# Side-chain substitutions in a nanobody modelled against TorD

The starting design is a 121-residue nanobody (VHH) directed at the cytoplasmic chaperone TorD from Gammaproteobacteria, or possibly one domain of it.

Target sequence: MTREEALNTAVKIVGGQTALANALSVKTGRGIRQQHIWNWLNRDGGLPAAYAPLVQSLCEEYGGSISCHDLCPEFYPMGASEPVSAN

Starting nanobody: QVQLVESGGGLVQAGGSLRLSCAASGRTDNILAAGWFRQAPGKEREFVAVVLLLVGRTDYAHSVKGRFTISRDNAKNTVYLQMNSLKPEDTAVYYCAVEYGLDTGGYITYWGQGTQVTVSS

Computed backbone of the complex, before any changes:
């Protein structure tokens, strides 16, 4: 799956681009807006690696599963970190 | 734009230590993450360590946990990799990378040119 597909899966798990932006804003203390999510999906080629662990954790809170590897494979190659982010 | 200057590579005996440095210059006001990767001859590039500056988290590849420490000097915009208890299998070209956030909410990943680390038995 592409980075963009992984981010879109995370958006669906969390309940929309605005919901994801709000949740990330709470977790980081930064003003993350729906437009940032849209840009990541449509212009930037995926989620910034800095947010990957937060998005993984948020998806787990919503009962879903998307890994740092799925979101940012260049920073989190499969099998590079142990334990592998999953569940 | 961000320029990365790597230093600290070299030849060291097994069991020894090295400290790699990656100095960032240019637009450094919104670096989101910084990390180290390595590539040995005939192998794929592999993740070594990252510091995620938004949340203050560090992560390491399993093969280096307990031996390597990533750290940052905020005043100097420099990221370090302290490598202890070095093994011959740590021999590789080590690359620094940073993720820089743009005002539009986008980001750019910058890579250094790499520094050679050679660990002799």
């Amino acid at each position: 799956m592409t980075r963009e597909e992984a981010l879109n899966t995370a958006v669906k798990i969390v309940g929309g681009q605005t919901a994801l932006a709000n949740a990330l804003s709470v977790k980081t203390g930064r003003g993350i807006r729906q437009q940032h999510i849209w840009n990541w999906l449509n212009r930037d080629g995926g989620l910034p690696a800095a947010y990957a662990p937060l998005v993984q954790s948020l998806c787990e809170e919503y009962g879903g599963s998307i890994s740092c590897h799925d979101l940012c494979p260049e920073f989190y190659p499969m099998g590079a970190s142990e334990p592998v982010s999953a569940n | 734009q961000v320029q990365l200057v790597e230093s600290g590579g070299g030849l060291v005996q097994a069991g020894g230590s090295l400290r790699l440095s990656c100095a960032a210059s240019g637009r450094t006001d919104n670096i989101l993450a910084a990390g180290w990767f390595r590539q040995a001859p005939g192998k794929e590039r592999e993740f070594v360590a990252v510091v995620l500056l938004l949340v203050g988290r560090t992560d390491y590849a399993h093969s280096v946990k307990g031996r390597f420490t990533i750290s940052r000097d905020n005043a100097k915009n420099t990221v370090y990799l302290q490598m202890n208890s070095l093994k011959p299998e740590d021999t590789a070209v080590y690359y620094c990378a940073v993720e820089y956030g743009l005002d539009t909410g986008g980001y750019i990943t910058y890579w250094g040119q790499g520094t050679q680390v050679t660990v002799s038995s």

All structures and binding effects described here come from computation, not experiment. Residues are numbered sequentially along each chain, without an antibody numbering scheme.

The nanobody sits on the target with all three CDR loops and part of its framework. CDR1 and CDR2 cover the helical stretch around target A50 and P53, while framework F37 and F47 rest on target F75 in a loop. In CDR3, E99 hydrogen-bonds to the backbone of target A49 and A50, and Y107 lies against target W40, D44, L47 and P48. Each round makes two nanobody substitutions in the running best and is compared with it.

Round 1. N to P at position 30 in CDR1 is combined with L to Y at position 52 in CDR2. N30 hydrogen-bonds to target R30, and L52 rests on target P53. Computed binding is essentially unchanged, and the starting design remains the running best. P30 makes no stable contact, whereas Y52 covers target A49, A50 and P53 and hydrogen-bonds to Y76. The pose shifts and loses contacts with target N39, W40 and P77, so gains and losses may cancel.

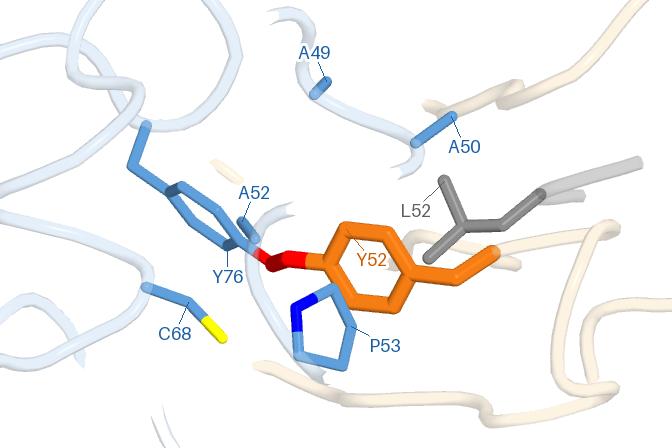
L to Y at position 52 beside target A49, A50, P53 and Y76, with the old side chain gray, the new one orange and target residues blue. These views use one predicted model apiece and draw its polar contacts as dashes; the text goes by what most predictions agree on, which may be fewer bonds.

Round 2. The substitutions are L to N at position 52, which touches target P53, and T to D at position 104 in CDR3, whose backbone hydrogen-bonds to target N39. The pair is predicted to strengthen binding, and both are carried forward. N52 lies against target A50 and hydrogen-bonds to its backbone and to Y76, while D104 forms a salt bridge with target R43. Both residues find complementary polar partners, so either could account for the gain.

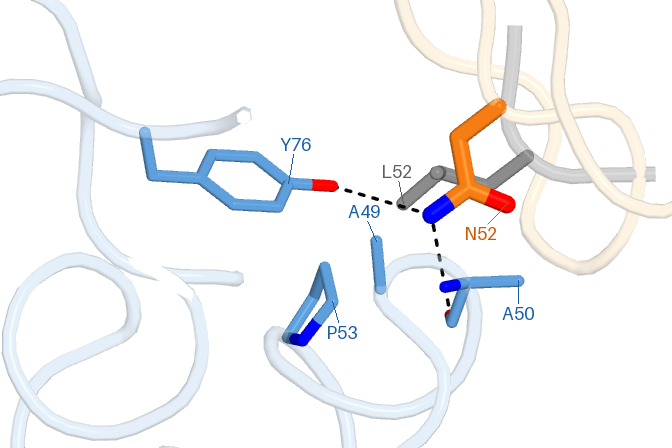
L to N at position 52, with target A49, A50, P53 and Y76.

Round 3. N to R at position 52 accompanies Y to F at position 107. N52 bonds to target A50 and Y76, and Y107 hydrogen-bonds to target R3 and the backbone of D44 and G46. Computed binding goes down sharply, and the pair is dropped. The complex cannot be modelled reliably, so new contacts are unknown. Phenylalanine lacks tyrosine's hydrogen-bonding hydroxyl, and arginine is long and charged, so either could be responsible.

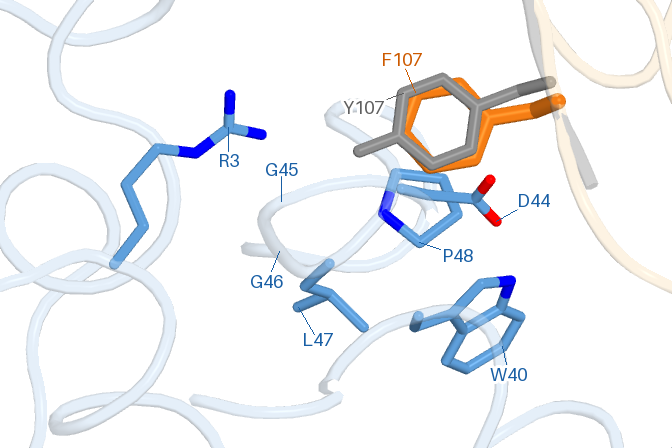
Y to F at position 107, with target R3, W40, D44, G46 and P48.

Round 4. This round tests V to I at position 50, which contacts target F75, and E to W at position 99, which lies on target P48 and A49 and bonds to the backbone of A49 and A50. Predicted affinity is lower, and neither is kept. Again no dependable pose emerges. Tryptophan cannot accept backbone hydrogen bonds as a carboxylate does, which is a plausible cause, although isoleucine may contribute.

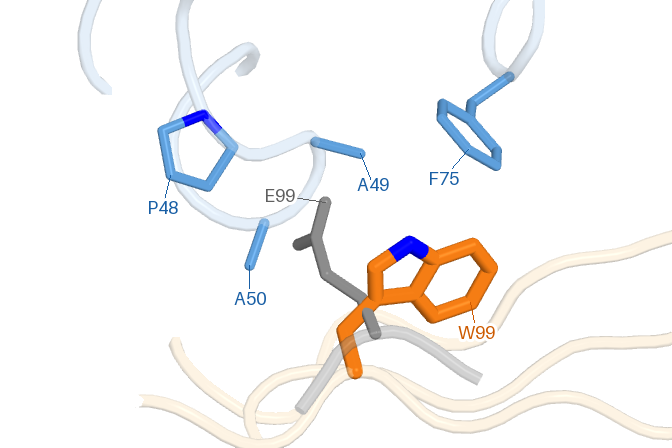
E to W at position 99, with target P48, A49, A50 and F75.

Round 5. A to L at position 33 is paired with V to I at position 55. In the running best, A33 has no consistent target contact and V55 touches target L54. The substitutions are predicted to boost binding greatly, and this design becomes the running best. L33 reaches target A49, A50 and F75, and I55 spans target P53 and L54. The slightly longer aliphatic side chains probably fill gaps over a nonpolar surface.

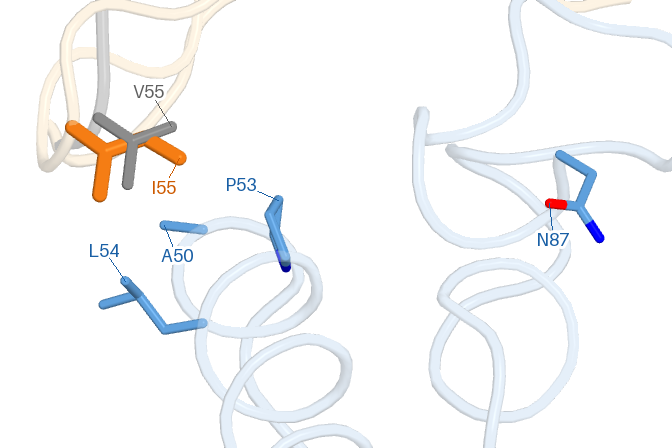
V to I at position 55, with target A50, P53 and L54.

Round 6. The substitutions are N to W at position 52, which bonds to the backbone of target A50, and R to F at position 57, which only grazes target P53 and P83. Together they are predicted to be very harmful and are set aside. W52 bonds to the backbone of target A49 and A50 and touches P53 and Y76, while F57 remains peripheral. Nanobody F37, L54 and I55 each lose a contact, suggesting that the large indole displaces its neighbours.

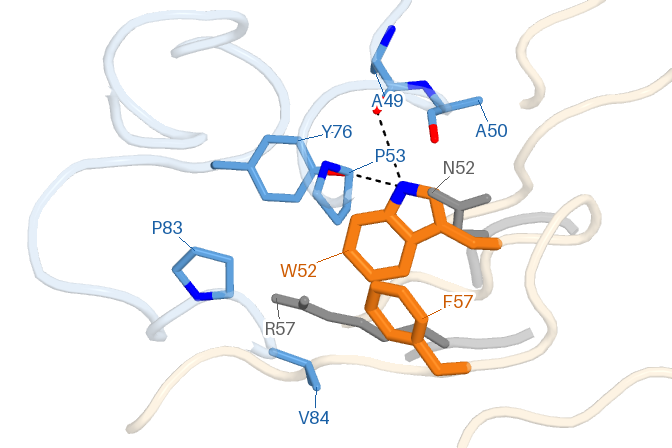
N to W at position 52 and R to F at position 57, with target A49, A50, P53, Y76 and P83.

Round 7. N to D at position 52 is tried with L to V at position 54. N52 bonds to target A50, and nanobody L54 contacts target T28, R30, A50 and Y51. Computed binding goes down, leaving the running best in place. V54 keeps all of these partners except A50, but D52 has no lasting contact, and framework R45 loses a salt bridge with target E74. Aspartate lacks the amide donor of asparagine and is probably a poor partner for a backbone carbonyl.

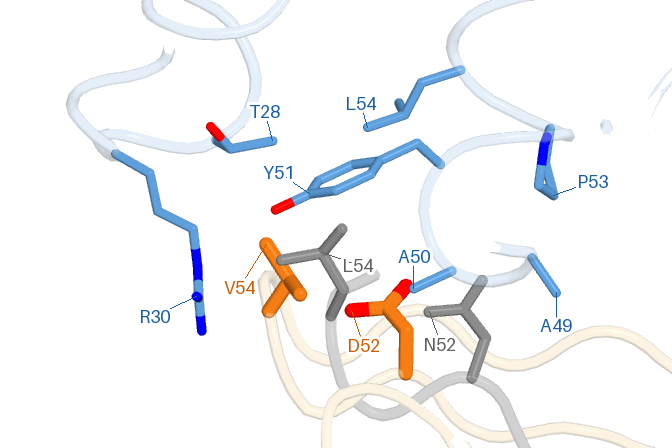
L to V at position 54 and N to D at position 52, with target T28, R30, A50 and Y51.

Round 8. L to W at position 33 comes with I to V at position 55. L33 covers target A49, A50 and F75, and I55 covers target P53 and L54. This combination is predicted to weaken binding and is discarded. W33 keeps the same partners and adds a hydrogen bond to target Y76, but V55 no longer reaches P53 and nanobody F37 leaves target E74. Lost packing may outweigh the new bond.

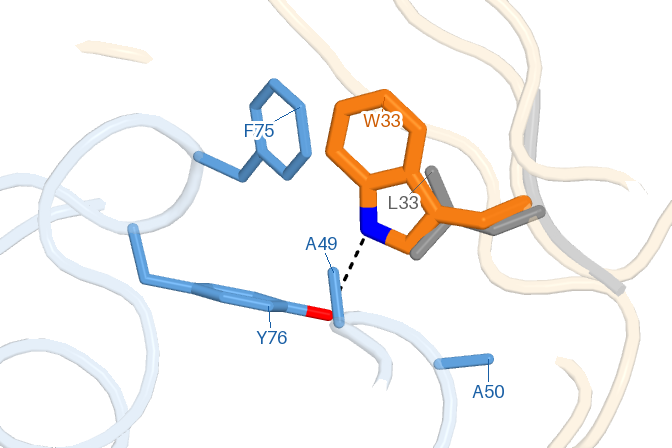
L to W at position 33, with target A49, A50, F75 and Y76.

Round 9. The next pair is L to M at position 33, which sits on target A49, A50 and F75, and N to F at position 52, which bonds to target A50. Predicted affinity is much lower, so the running best stands. M33 loses target A49. F52 touches target A49, A50, P53 and Y76 but forms no hydrogen bond, suggesting that broader ring contact does not replace the amide's polar anchor.

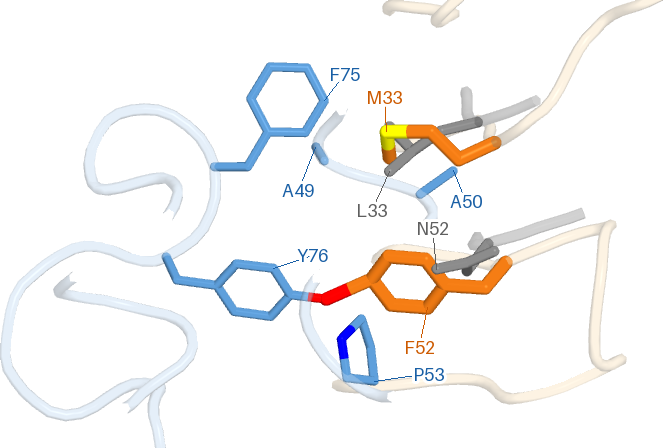
N to F at position 52 and L to M at position 33, with target A49, A50, P53, F75 and Y76.

Round 10. L to I at position 32 is combined with R to I at position 57. L32 rests on target A50, and R57 brushes target P53 and P83. The pair is predicted to diminish binding and is not retained. I32 still touches target A50, and I57 settles on P53. These contacts do not explain the decline.

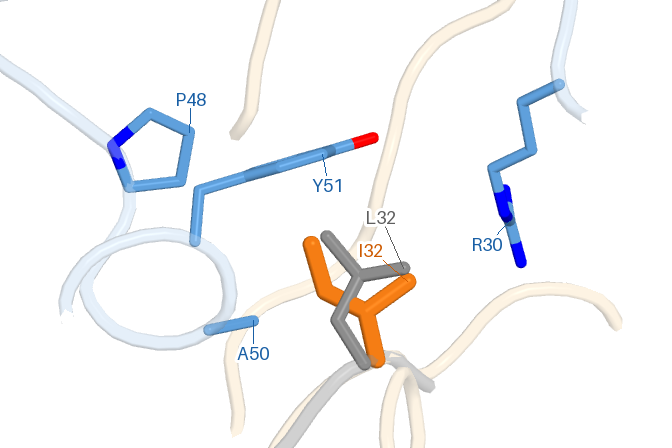
L to I at position 32, with target R30, P48, A50 and Y51.

Round 11. L to A at position 33 and N to L at position 52 restore two starting residues. L33 contacts target A49, A50 and F75, and N52 bonds to target A50. Computed binding goes down, and both are rejected. A33 reaches only A50, and L52 touches A50 and P53 without a hydrogen bond. Nanobody D59 gains a bond to target Y76, but the thinner packing and lost backbone bond probably matter more.

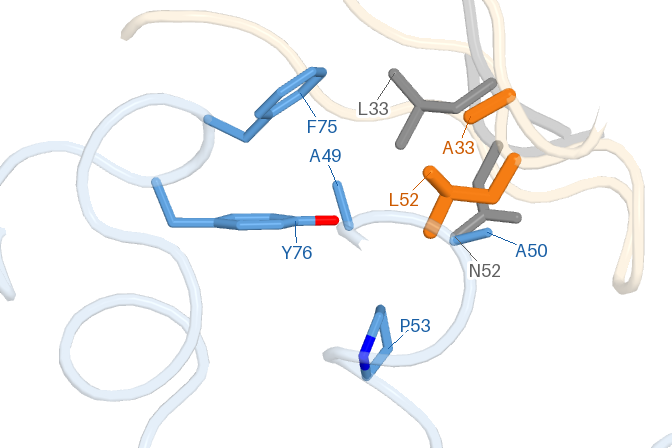
N to L at position 52 and L to A at position 33, with target A49, A50, P53, F75 and Y76.

Round 12. L to F is introduced at both positions 32 and 54. Nanobody L32 touches target A50, and nanobody L54 touches target T28, R30, A50 and Y51. The substitutions are predicted to be harmful and go no further. F32 adds target R30, but F54 loses T28, and nanobody N52 and I55 each lose a packing contact. Two rings may crowd the area around target A50.

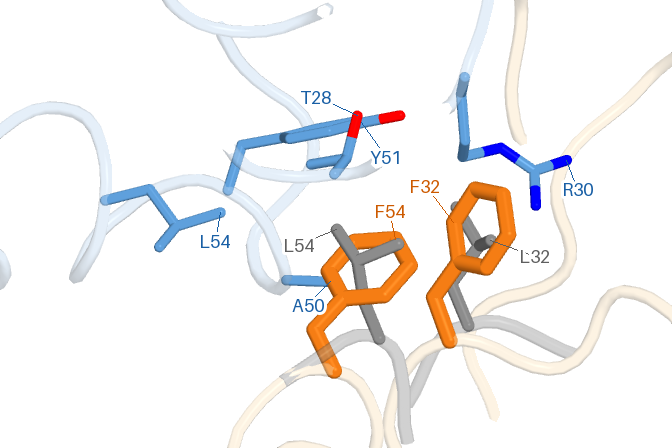
L to F at positions 54 and 32, with target T28, R30, A50 and Y51.

Round 13. L to P at position 33 accompanies Y to R at position 107. L33 lies on target A49, A50 and F75, while Y107 bonds to target R3, D44 and G46 and rests on L47 and P48. Predicted affinity is far lower, and the running best is unchanged. R107 keeps the backbone bonds but packs only against P48 and brings positive charge close to target R3. Repulsion is a likely cause. P33 keeps its partners but may also distort CDR1, and nanobody E99 loses its bond to target A50.

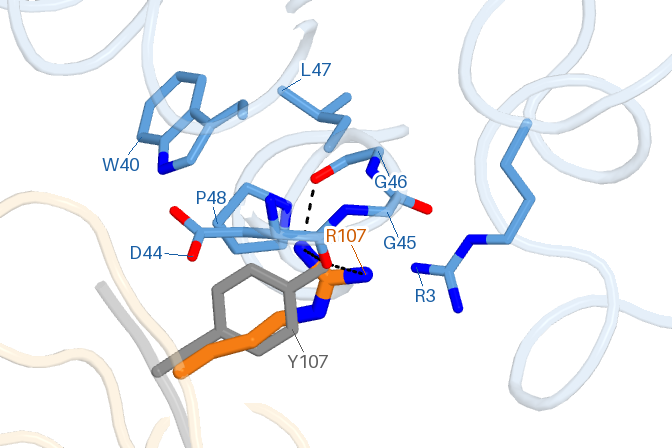
Y to R at position 107, with target R3, D44, G46, L47 and P48.

Round 14. L to V at position 54 is now paired with T to V at position 109 in CDR3. Nanobody L54 contacts target T28, R30, A50 and Y51, and T109 scarcely reaches target F75. Computed binding goes up, and both substitutions enter the running best. V54 gives up only R30, V109 packs against F75, and nanobody N52 regains its bond to target Y76. Exchanging threonine's hydroxyl for a methyl probably suits the F75 ring. The result also points to D52 as the likelier problem in round 7.

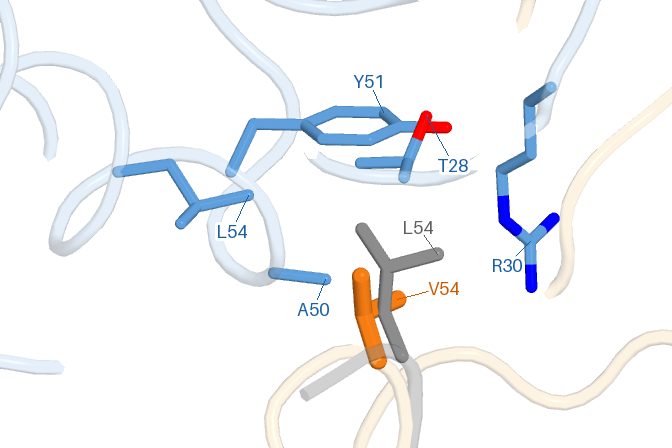
L to V at position 54, with target T28, R30, A50 and Y51.

Round 15. The substitutions are N to Y at position 52, which bonds to target A50 and Y76, and D to H at position 59, which skims target Y76 and A80 to E82. They are predicted to weaken binding severely and are dropped. Y52 keeps the Y76 bond but loses the backbone bond, and H59 touches target E82 and P83. Framework contacts with target E74 and F75 are lost. Tyrosine seems to be a passable replacement for leucine, as in round 1, but a poor one for asparagine, although H59 may share the cost.

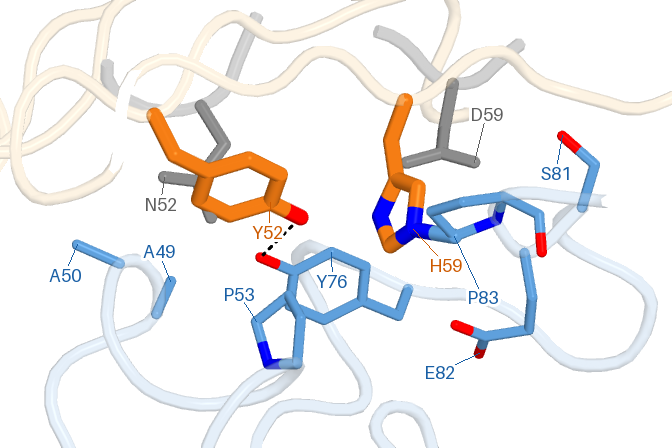
N to Y at position 52 and D to H at position 59, with target A50, P53, Y76, E82 and P83.

Round 16. V to S at position 54 is combined with Y to D at position 107. V54 contacts target T28, A50 and Y51, and Y107 engages target R3, D44 and G46 to P48. Computed binding goes down steeply, and neither is adopted. S54 merely brushes target R30, while D107 retains only P48 and loses the hydrogen bonds. Both side chains are probably too small and polar for the surfaces they need to cover.

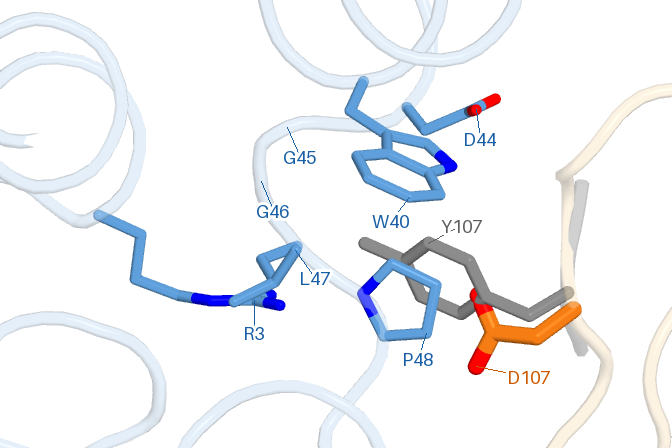
Y to D at position 107, with target R3, D44, G46, L47 and P48.

The overall best is the design from round 14, which differs from the start at L33, N52, V54, I55, D104 and V109. Its interface is modelled with confidence, and its predicted affinity is much higher than that of the starting design.

Final nanobody: QVQLVESGGGLVQAGGSLRLSCAASGRTDNILLAGWFRQAPGKEREFVAVVNLVIGRTDYAHSVKGRFTISRDNAKNTVYLQMNSLKPEDTAVYYCAVEYGLDDGGYIVYWGQGTQVTVSS

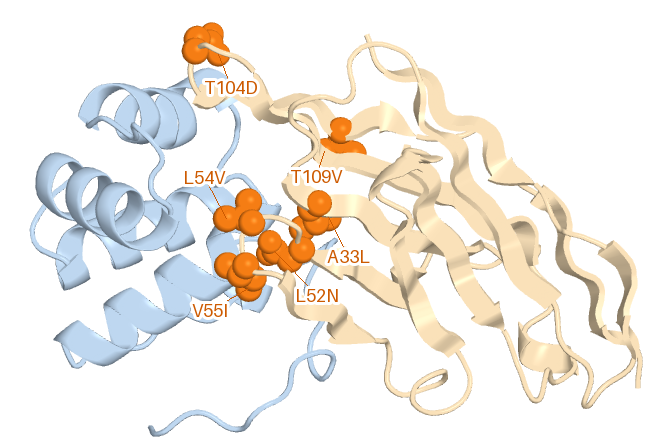
The final complex, with the target pale blue, the nanobody pale orange and side chains that differ from the start as orange spheres.

Because substitutions come in pairs, preferences at single positions are inferences. The predictions favor medium-sized aliphatic side chains at nanobody positions 32, 33, 54, 55 and 109, covering target A49 to L54 and F75, with framework F37 and F47 also on F75. They favor asparagine at position 52, where a compact amide bonds to the target A50 backbone and Y76. They also favor keeping glutamate at 99 against the target backbone, aspartate at 104 opposite target R43, and tyrosine at 107 for both packing and hydrogen bonding. The features to avoid, by the same predictions, are bulky or charged replacements for N52, added aromatic rings around target A50, positive charge near target R3, and small polar residues at nanobody positions 54 and 107.